# Mutating a minibinder against a flavin reductase like domain-containing protein

Target, from a Deltaproteobacteria bacterium: MSDGKFKKELGQLPYGVSVVTVGFGSTSNGLAVSWLSQVSFDPPMLMFAIDKLHYSTELVEDMPSFVVNLLGDDQIELASHFAKRSMADEQKLDAYDTKETEAGQIILSDALAYYACDVVATHEAGSHWIVIGQVTEAAVLRDGAPLTTAHGLRYAK

Starting binder: SAREELLEFVREVLEDLADKLEEIRQLGDRDAYRFLRRYYRAARRILRKLEEDDGDGDTEETRREVQKLYRAFMYKYRRAKREAREAQQ

Predicted structure:
């Protein structure tokens, strides 16, 4: 897939790197995401963008919730694992320890922090879906410096 | 069969979710309704997949998934019902 116009210029934007986890049990999955931001203080809301090549329209439209797992700079390999679009199936989570929110949503145990969200809205934006969620549970799990796109992670397909 | 038992279970869950979603709609809590409807639609997607697939997929894992989704729905449903009752007091 072509990155389109202004690849060099847009590549200057800094982002943190997170893994967004969705689903329950065998339908659960994780995806590395850098296009993520807070979009509301009251109620607290986050958004992220997900490539249409990674998720079908039905999966996005029916997504009830997600968890943002903030990664530390010691987790580049984990981020690369979840960035791979060609991974076989939803079993990407088997490689890493998980736990659950009070509502049963999946958290990566070694994340720096997590933010569990209920989906409020989804919107189409060119090559991506925008998913907006209200934060319902959050915690800082450990100290560390956050992983960012400056650590050599690149956008891929 | 295990598949038929799973189908029966998922259909029962969906009936209960639909009833409870209607209760929330009648309470007028638009935010709770919106959140809970997404859980209902996720469960309906699982049922559609089960009805279309006559293979021997992992029925115990699918049952766990539906159970977790049901628990998450019920957690939020009970909170919404409590908040509505307190607002009426």
């Amino acid at each position: 897939m072509s990155d389109g116009k202004f690849k060099k210029e847009l590549g200057q934007l800094p982002y943190g790197v997170s893994v967004v986890t969705v689903g329950f049990g065998s339908t659960s999955n994780g995806l590395a995401v850098s296009w993520l931001s807070q979009v509301s203080f009251d109620p607290p809301m986050l958004m992220f963008a997900i490539d249409k090549l990674h998720y079908s329209t039905e999966l996005v439209e029916d997504m009830p919730s997600f968890v943002v797992n903030l990664l530390g700079d010691d987790q580049i390999e984990l981020a690369s694992h979840f960035a791979k679009r060609s991974m076989a199936d939803e079993q990407k989570l088997d490689a890493y320890d998980t736990k659950e929110t009070e509502a049963g949503q999946i958290i990566l145990s070694d994340a720096l922090a997590y933010y569990a969200c209920d989906v409020v809205a989804t919107h189409e934006a060119g090559s991506h879906w925008i998913v907006i969620g209200q934060v319902t549970e959050a915690a800082v799990l450990r100290d560390g410096a956050p992983l960012t796109t400056a650590h050599g992670l690149r956008y891929a397909k | 069969s295990a598949r038929e038992e799973l189908l029966e279970f998922v259909r029962e869950v969906l009936e209960d979710l639909a009833d409870k979603l209607e209760e929330i709609r009648q309470l007028g809590d638009r935010d709770a309704y919106r959140f809970l409807r997404r859980y209902y639609r996720a469960a309906r997607r699982i049922l559609r997949k089960l009805e279309e697939d006559d293979g021997d997929g992992d029925t115990e894992e699918t049952r766990r998934e539906v159970q977790k989704l049901y628990r998450a729905f019920m957690y939020k449903y009970r909170r919404a019902k409590r908040e509505a009752r307190e607002a009426q007091q």

Every structure here was modelled and every binding outcome predicted, not measured.

## Round 1: Y39F

Variant Y39F, compared with the starting reference, showed a predicted loss in affinity. In the binder's second helix, Tyr39 had rested against target Phe24 and Pro64, and the mutant could not be placed reliably. Phenylalanine lacks only the hydroxyl, so that group may matter, although the contacts did not show why.

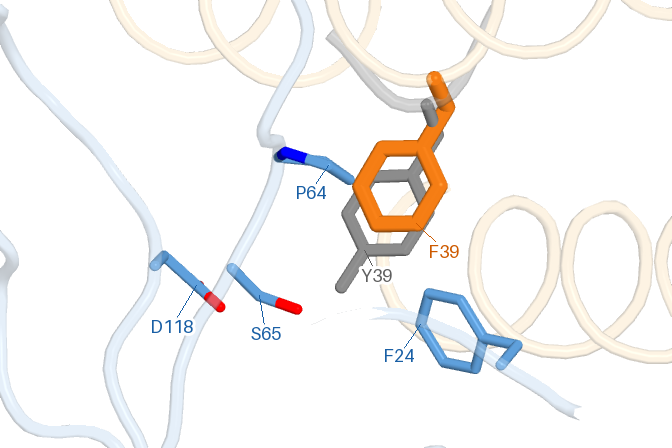
Y39F near target Phe24 and Pro64, with the old side chain gray, the new one orange and target residues blue. Dashes in these pictures mark polar contacts in a single prediction; a bond that most other predictions lack is treated as absent in the text.

## Round 2: E61L and K76H

Here is what E61L and K76H did together: they lowered predicted affinity. In the third helix, binder Glu61 had hydrogen-bonded to the backbone of target Ser26, while Lys76 formed a salt bridge with target Asp118. Leucine's side chain cannot hydrogen-bond and histidine is mostly uncharged, but the binding mode became uncertain and neither mutation could be singled out.

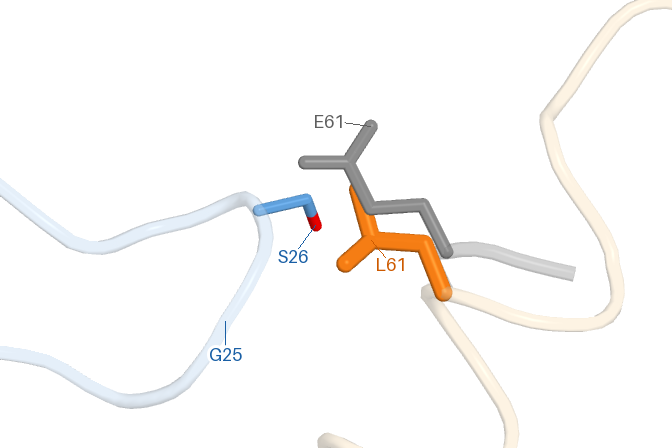
E61L beside target Gly25 and Ser26.

## Round 3: L69K

Introducing L69K sharply weakened predicted binding. Leu69, in the third helix, had lain against target Phe24, and no dependable pose emerged with lysine. A charged group was probably a poor substitute in this hydrophobic contact.

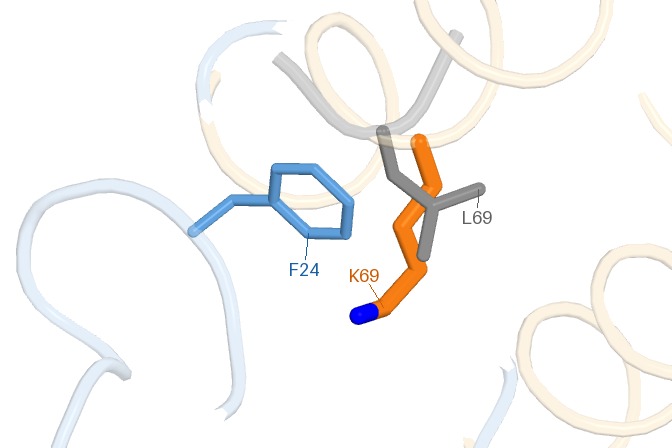
L69K beside target Phe24.

## Round 4: E61H

Variant E61H showed essentially no change in predicted affinity. Histidine only grazed target Ser26, giving up the glutamate's hydrogen bond, and the contacts of binder Glu65 with target Thr27 and binder Ala72 with target Ala103 also lapsed. That hydrogen bond therefore seemed dispensable, and the reference stayed.

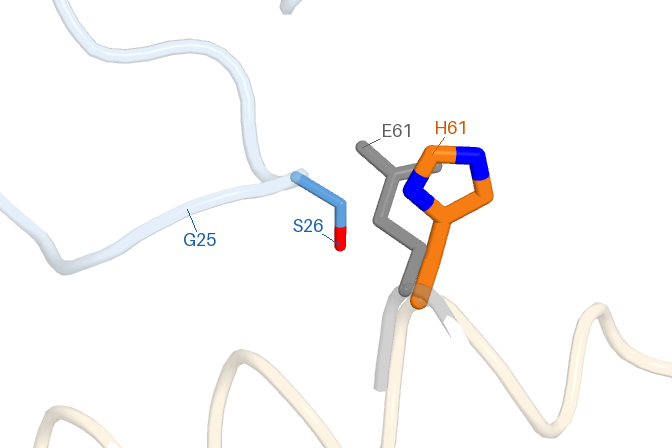
E61H beside target Gly25 and Ser26.

## Round 5: K81M

K81M left predicted affinity about where it was. Neither lysine nor methionine at this late position in the third helix touched the target consistently, which likely explained the tolerance. Binder Ala72 again slipped off target Ala103, and the mutation was not kept.

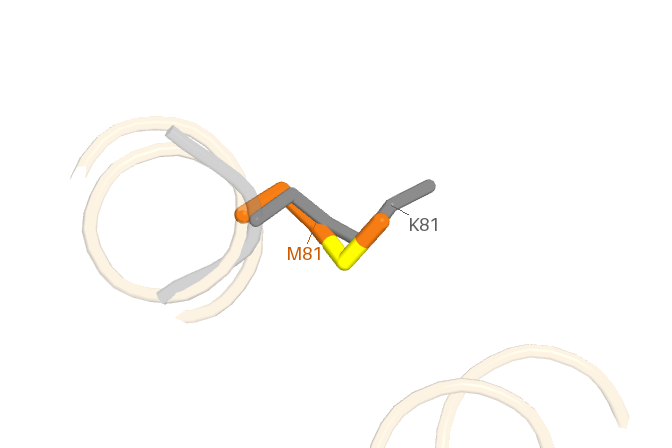
K81M, with no target residue close enough to draw.

## Round 6: A72L

Introducing A72L reduced predicted binding. The small Ala72 of the third helix had fitted against target Phe24 and Ala103, whereas the leucine variant had no convincing placement. The larger side chain may have crowded that space.

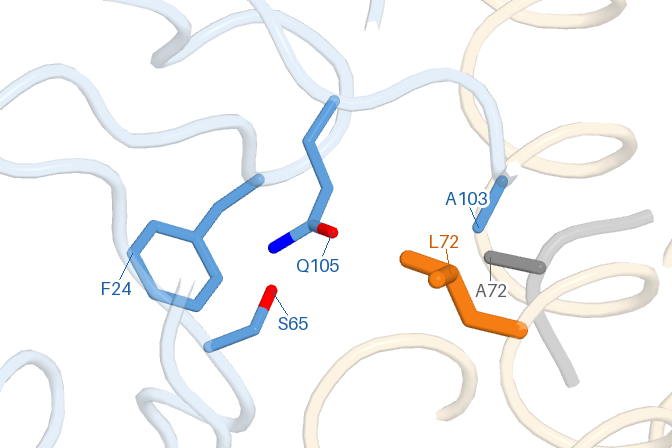
A72L among target Phe24, Ser65, Ala103 and Gln105.

## Round 7: R38V

Variant R38V showed a large predicted loss in affinity. From the second helix, Arg38 had hydrogen-bonded to the backbone of target Glu61 and Met63 while lying along Met63, Pro64 and Val119. Valine has neither the reach nor the side-chain donors for this, a plausible reason the modelled complex became unreliable.

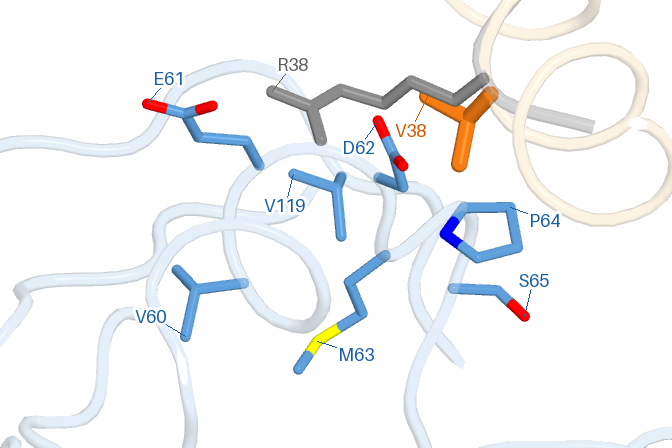
R38V, overlaid on the reference pose, near target Glu61, Met63, Pro64 and Val119.

## Round 8: R38E and Y39K

Together, R38E and Y39K lowered predicted affinity steeply, leaving no trustworthy pose. Glutamate put a negative charge where arginine had donated hydrogen bonds, near acidic target Glu61 and Asp62. Lysine removed the ring that had met target Phe24 and Pro64. Either could have been responsible.

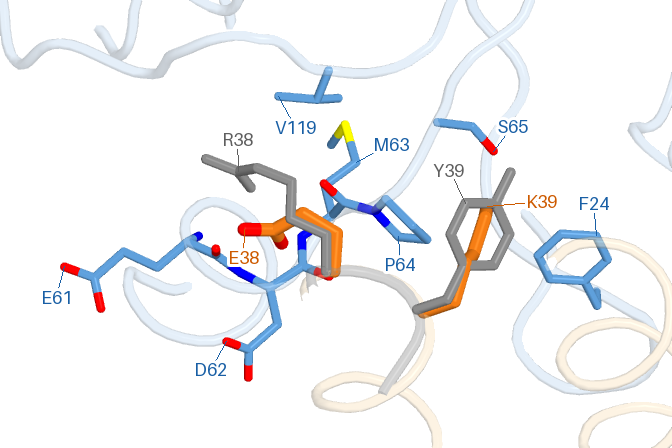
R38E and Y39K, overlaid on the reference pose, near target Phe24, Glu61, Asp62 and Pro64.

## Round 9: F35N

Introducing F35N strengthened predicted binding. In the second helix, Phe35 had covered target Asp118, Val119, Val120 and Gln134. Asparagine kept the Asp118 contact and hydrogen-bonded to the backbone of target Pro64 and Val119, while binder Arg38 gained a bond to the backbone of target Val60.

Binder Ala42, Arg45 and Ala72 lost some packing, but satisfying exposed backbone groups with a small amide apparently outweighed that. F35N became the reference.

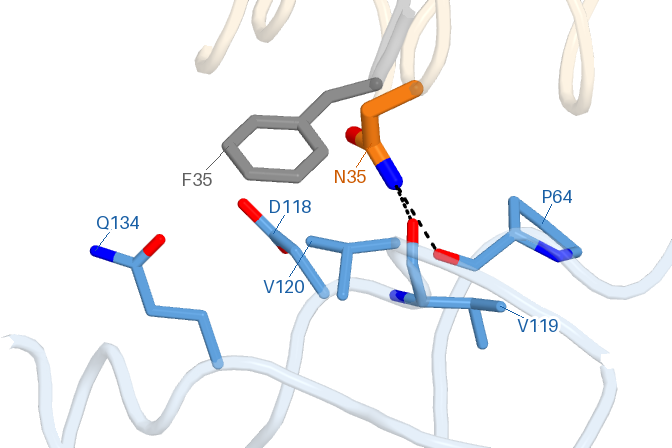
F35N among target Pro64, Asp118, Val119, Val120 and Gln134.

## Round 10: R38F

Variant R38F showed a severe predicted loss in affinity and could not be positioned with confidence. Phenylalanine offered bulk but none of arginine's hydrogen bonds to the backbone of target Val60, Glu61 and Met63. As with valine, hydrophobic surface alone seemed insufficient.

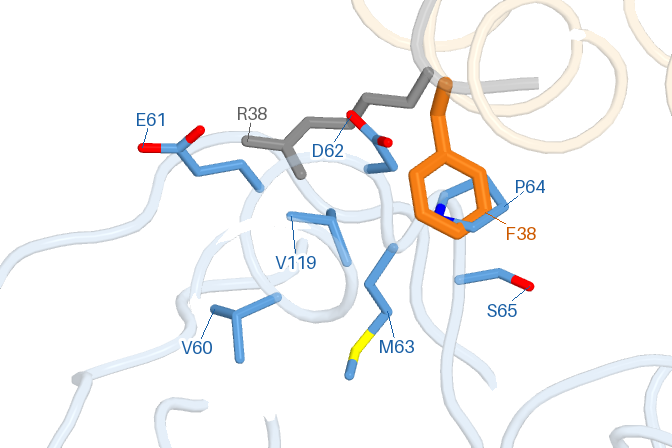
R38F, overlaid on the reference pose, near target Val60, Glu61, Met63 and Pro64.

## Round 11: K68N

Here is what K68N did: it raised predicted affinity greatly. Lys68, in the third helix, had touched target Phe24 and formed a salt bridge with target Glu100. Asparagine still touched Phe24, but now hydrogen-bonded to its backbone and to target Thr27. Binder Ala72 regained target Ala103, although binder Arg38 lost its bond to target Val60, and binder Glu61 and Glu65 lost contacts with target Ser26.

A short amide fastened to this loop was probably worth more than a flexible salt bridge. K68N joined F35N in the reference.

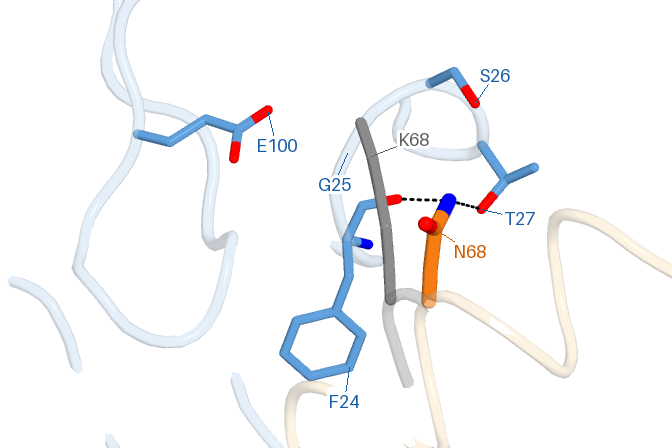
K68N near target Phe24, Thr27 and Glu100.

## Round 12: N35F and E65L

Introducing N35F with E65L weakened predicted binding. Phenylalanine recovered its original packing but gave up the backbone bonds to target Pro64 and Val119, and binder Arg38 lost touch with target Met63. In the third helix, Leu65 met target Thr27 just as glutamate had. Round 9 made the reversion the likelier cause, though E65L was not tested alone.

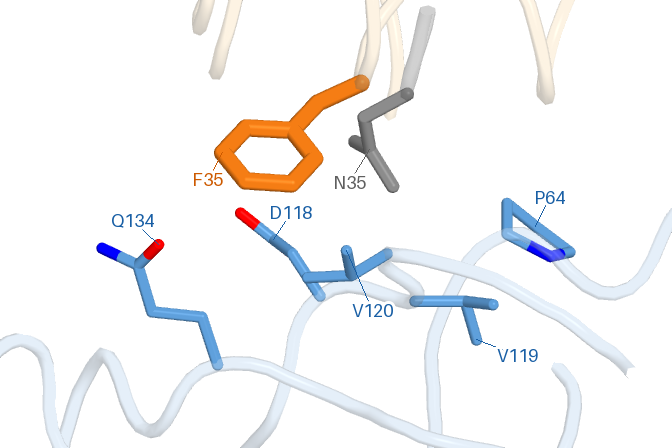
N35F among target Pro64, Asp118, Val119, Val120 and Gln134.

## Round 13: N68S

Variant N68S showed a large predicted drop in affinity. Serine stayed against target Phe24 but lost the hydrogen bonds to its backbone and to target Thr27. Being small and polar was apparently not enough without the reach and geometry of the amide.

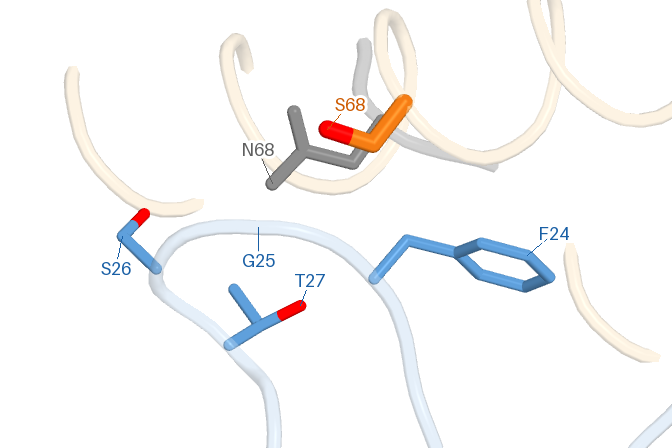
N68S beside target Phe24, Gly25, Ser26 and Thr27.

## Round 14: E61Y and R64E

As a pair, E61Y and R64E raised predicted affinity. In the third helix, binder Glu61 had only brushed target Thr27, and Arg64 had skimmed target Ser26 and Thr27. Now Tyr61 settled against Thr27 and Glu64 hydrogen-bonded to Ser26. Binder Asn68 also bonded to Ser26, and binder Arg45 gained packing against target Leu59.

A fuller grip on the loop plausibly explained the gain, though the credit could not be divided. Both mutations entered the reference.

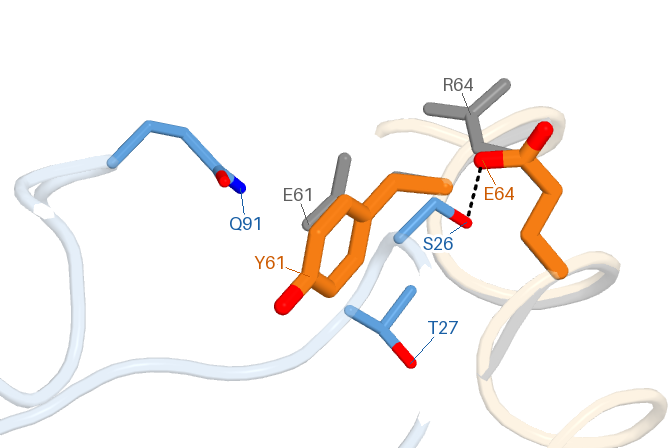
R64E and E61Y near target Ser26, Thr27 and Gln91.

## Round 15: Y39L and Y61P

Introducing Y39L and Y61P greatly reduced predicted binding, and the pose became uncertain. Leucine replaced the ring that had met target Phe24 and Pro64, while proline replaced the one on target Thr27 and may have distorted the third helix. Their separate effects were unknown.

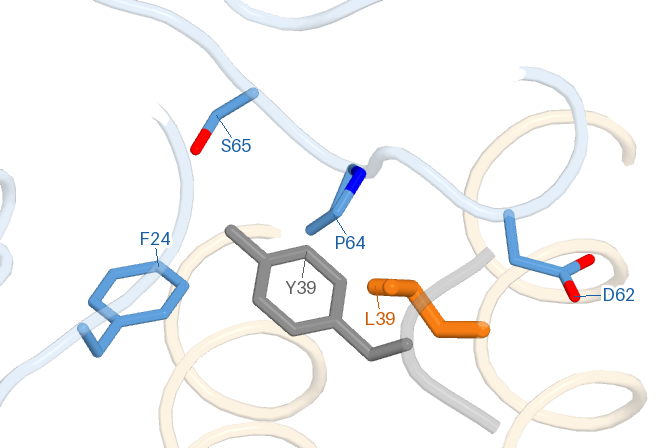
Y39L near target Phe24, Asp62, Pro64 and Ser65.

## Round 16: R38N and L69N

Variant R38N with L69N showed a predicted loss in affinity. Asn38 kept the backbone bond to target Met63 and touched Asp62, Met63 and Pro64, but lost arginine's bond to target Glu61 and its contact with Val119. Asn69 scarcely reached target Phe24, and binder Arg41 and Arg45 lost their salt bridges to target Asp62. Either shorter side chain could have loosened the interface.

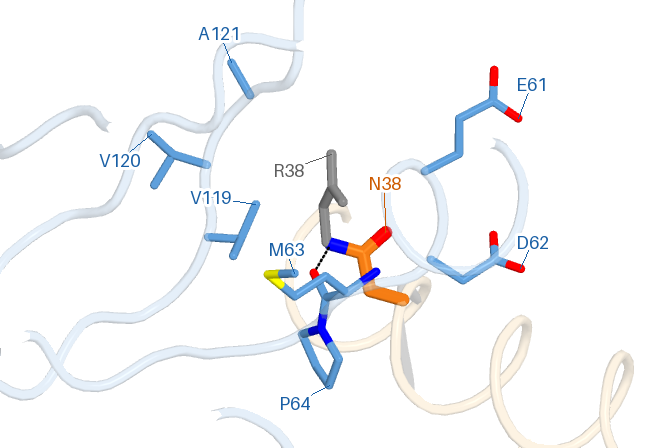
R38N near target Glu61, Asp62, Met63, Pro64 and Val119.

## Round 17: R30E

R30E left predicted affinity essentially unchanged. This second-helix position made no lasting target contact with either charge, probably explaining the indifference. Binder Glu64 lost its hydrogen bond to target Ser26, and the reference was retained.

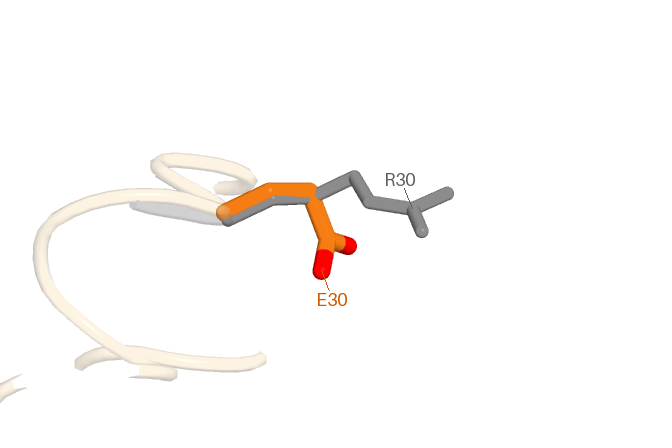
R30E, with no target residue close enough to draw.

## What the predictions favored

The best design came from round 14 and carried F35N, E61Y, R64E and K68N. Its interface was modelled with confidence, and it was predicted to bind far better than the starting binder.

Final binder: SAREELLEFVREVLEDLADKLEEIRQLGDRDAYRNLRRYYRAARRILRKLEEDDGDGDTEYTREEVQNLYRAFMYKYRRAKREAREAQQ

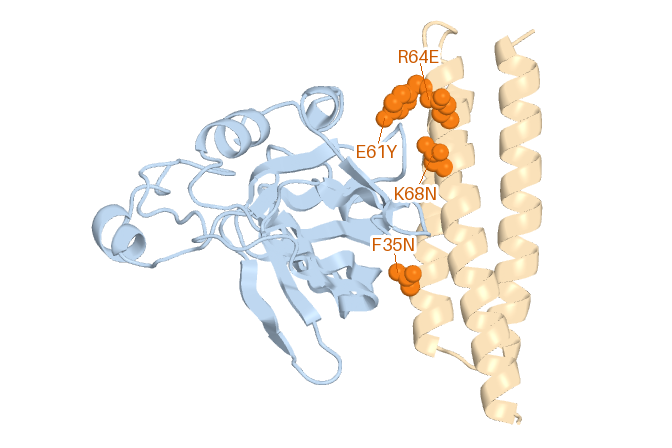
The final complex, with the target pale blue, the binder pale orange and the mutated side chains as orange spheres.

On the second helix, the predictions favored hydrogen bonds to the target's backbone: asparagine at binder position 35 for target Pro64 and Val119, and arginine at 38 for target Glu61 and Met63. Tyrosine was preferred at 39, against target Phe24 and Pro64. Binder Arg41, Arg45 and Arg48, never mutated, supplied positive charge opposite target Asp62 and Glu58.

On the third helix, they favored asparagine at 68, bonded to the target loop from Phe24 to Thr27, supported by the pair Tyr61 and Glu64. Target Phe24 was best served by hydrophobic leucine at 69 and small alanine at 72. Binder Tyr75 lay against target Glu102 and Ala103, and Lys76 paired with target Asp118.

The predictions argued against replacing binder Arg38 or Tyr39, putting charge at 69, adding bulk at 72 or shortening Asn68, while mutations away from the interface offered no gain.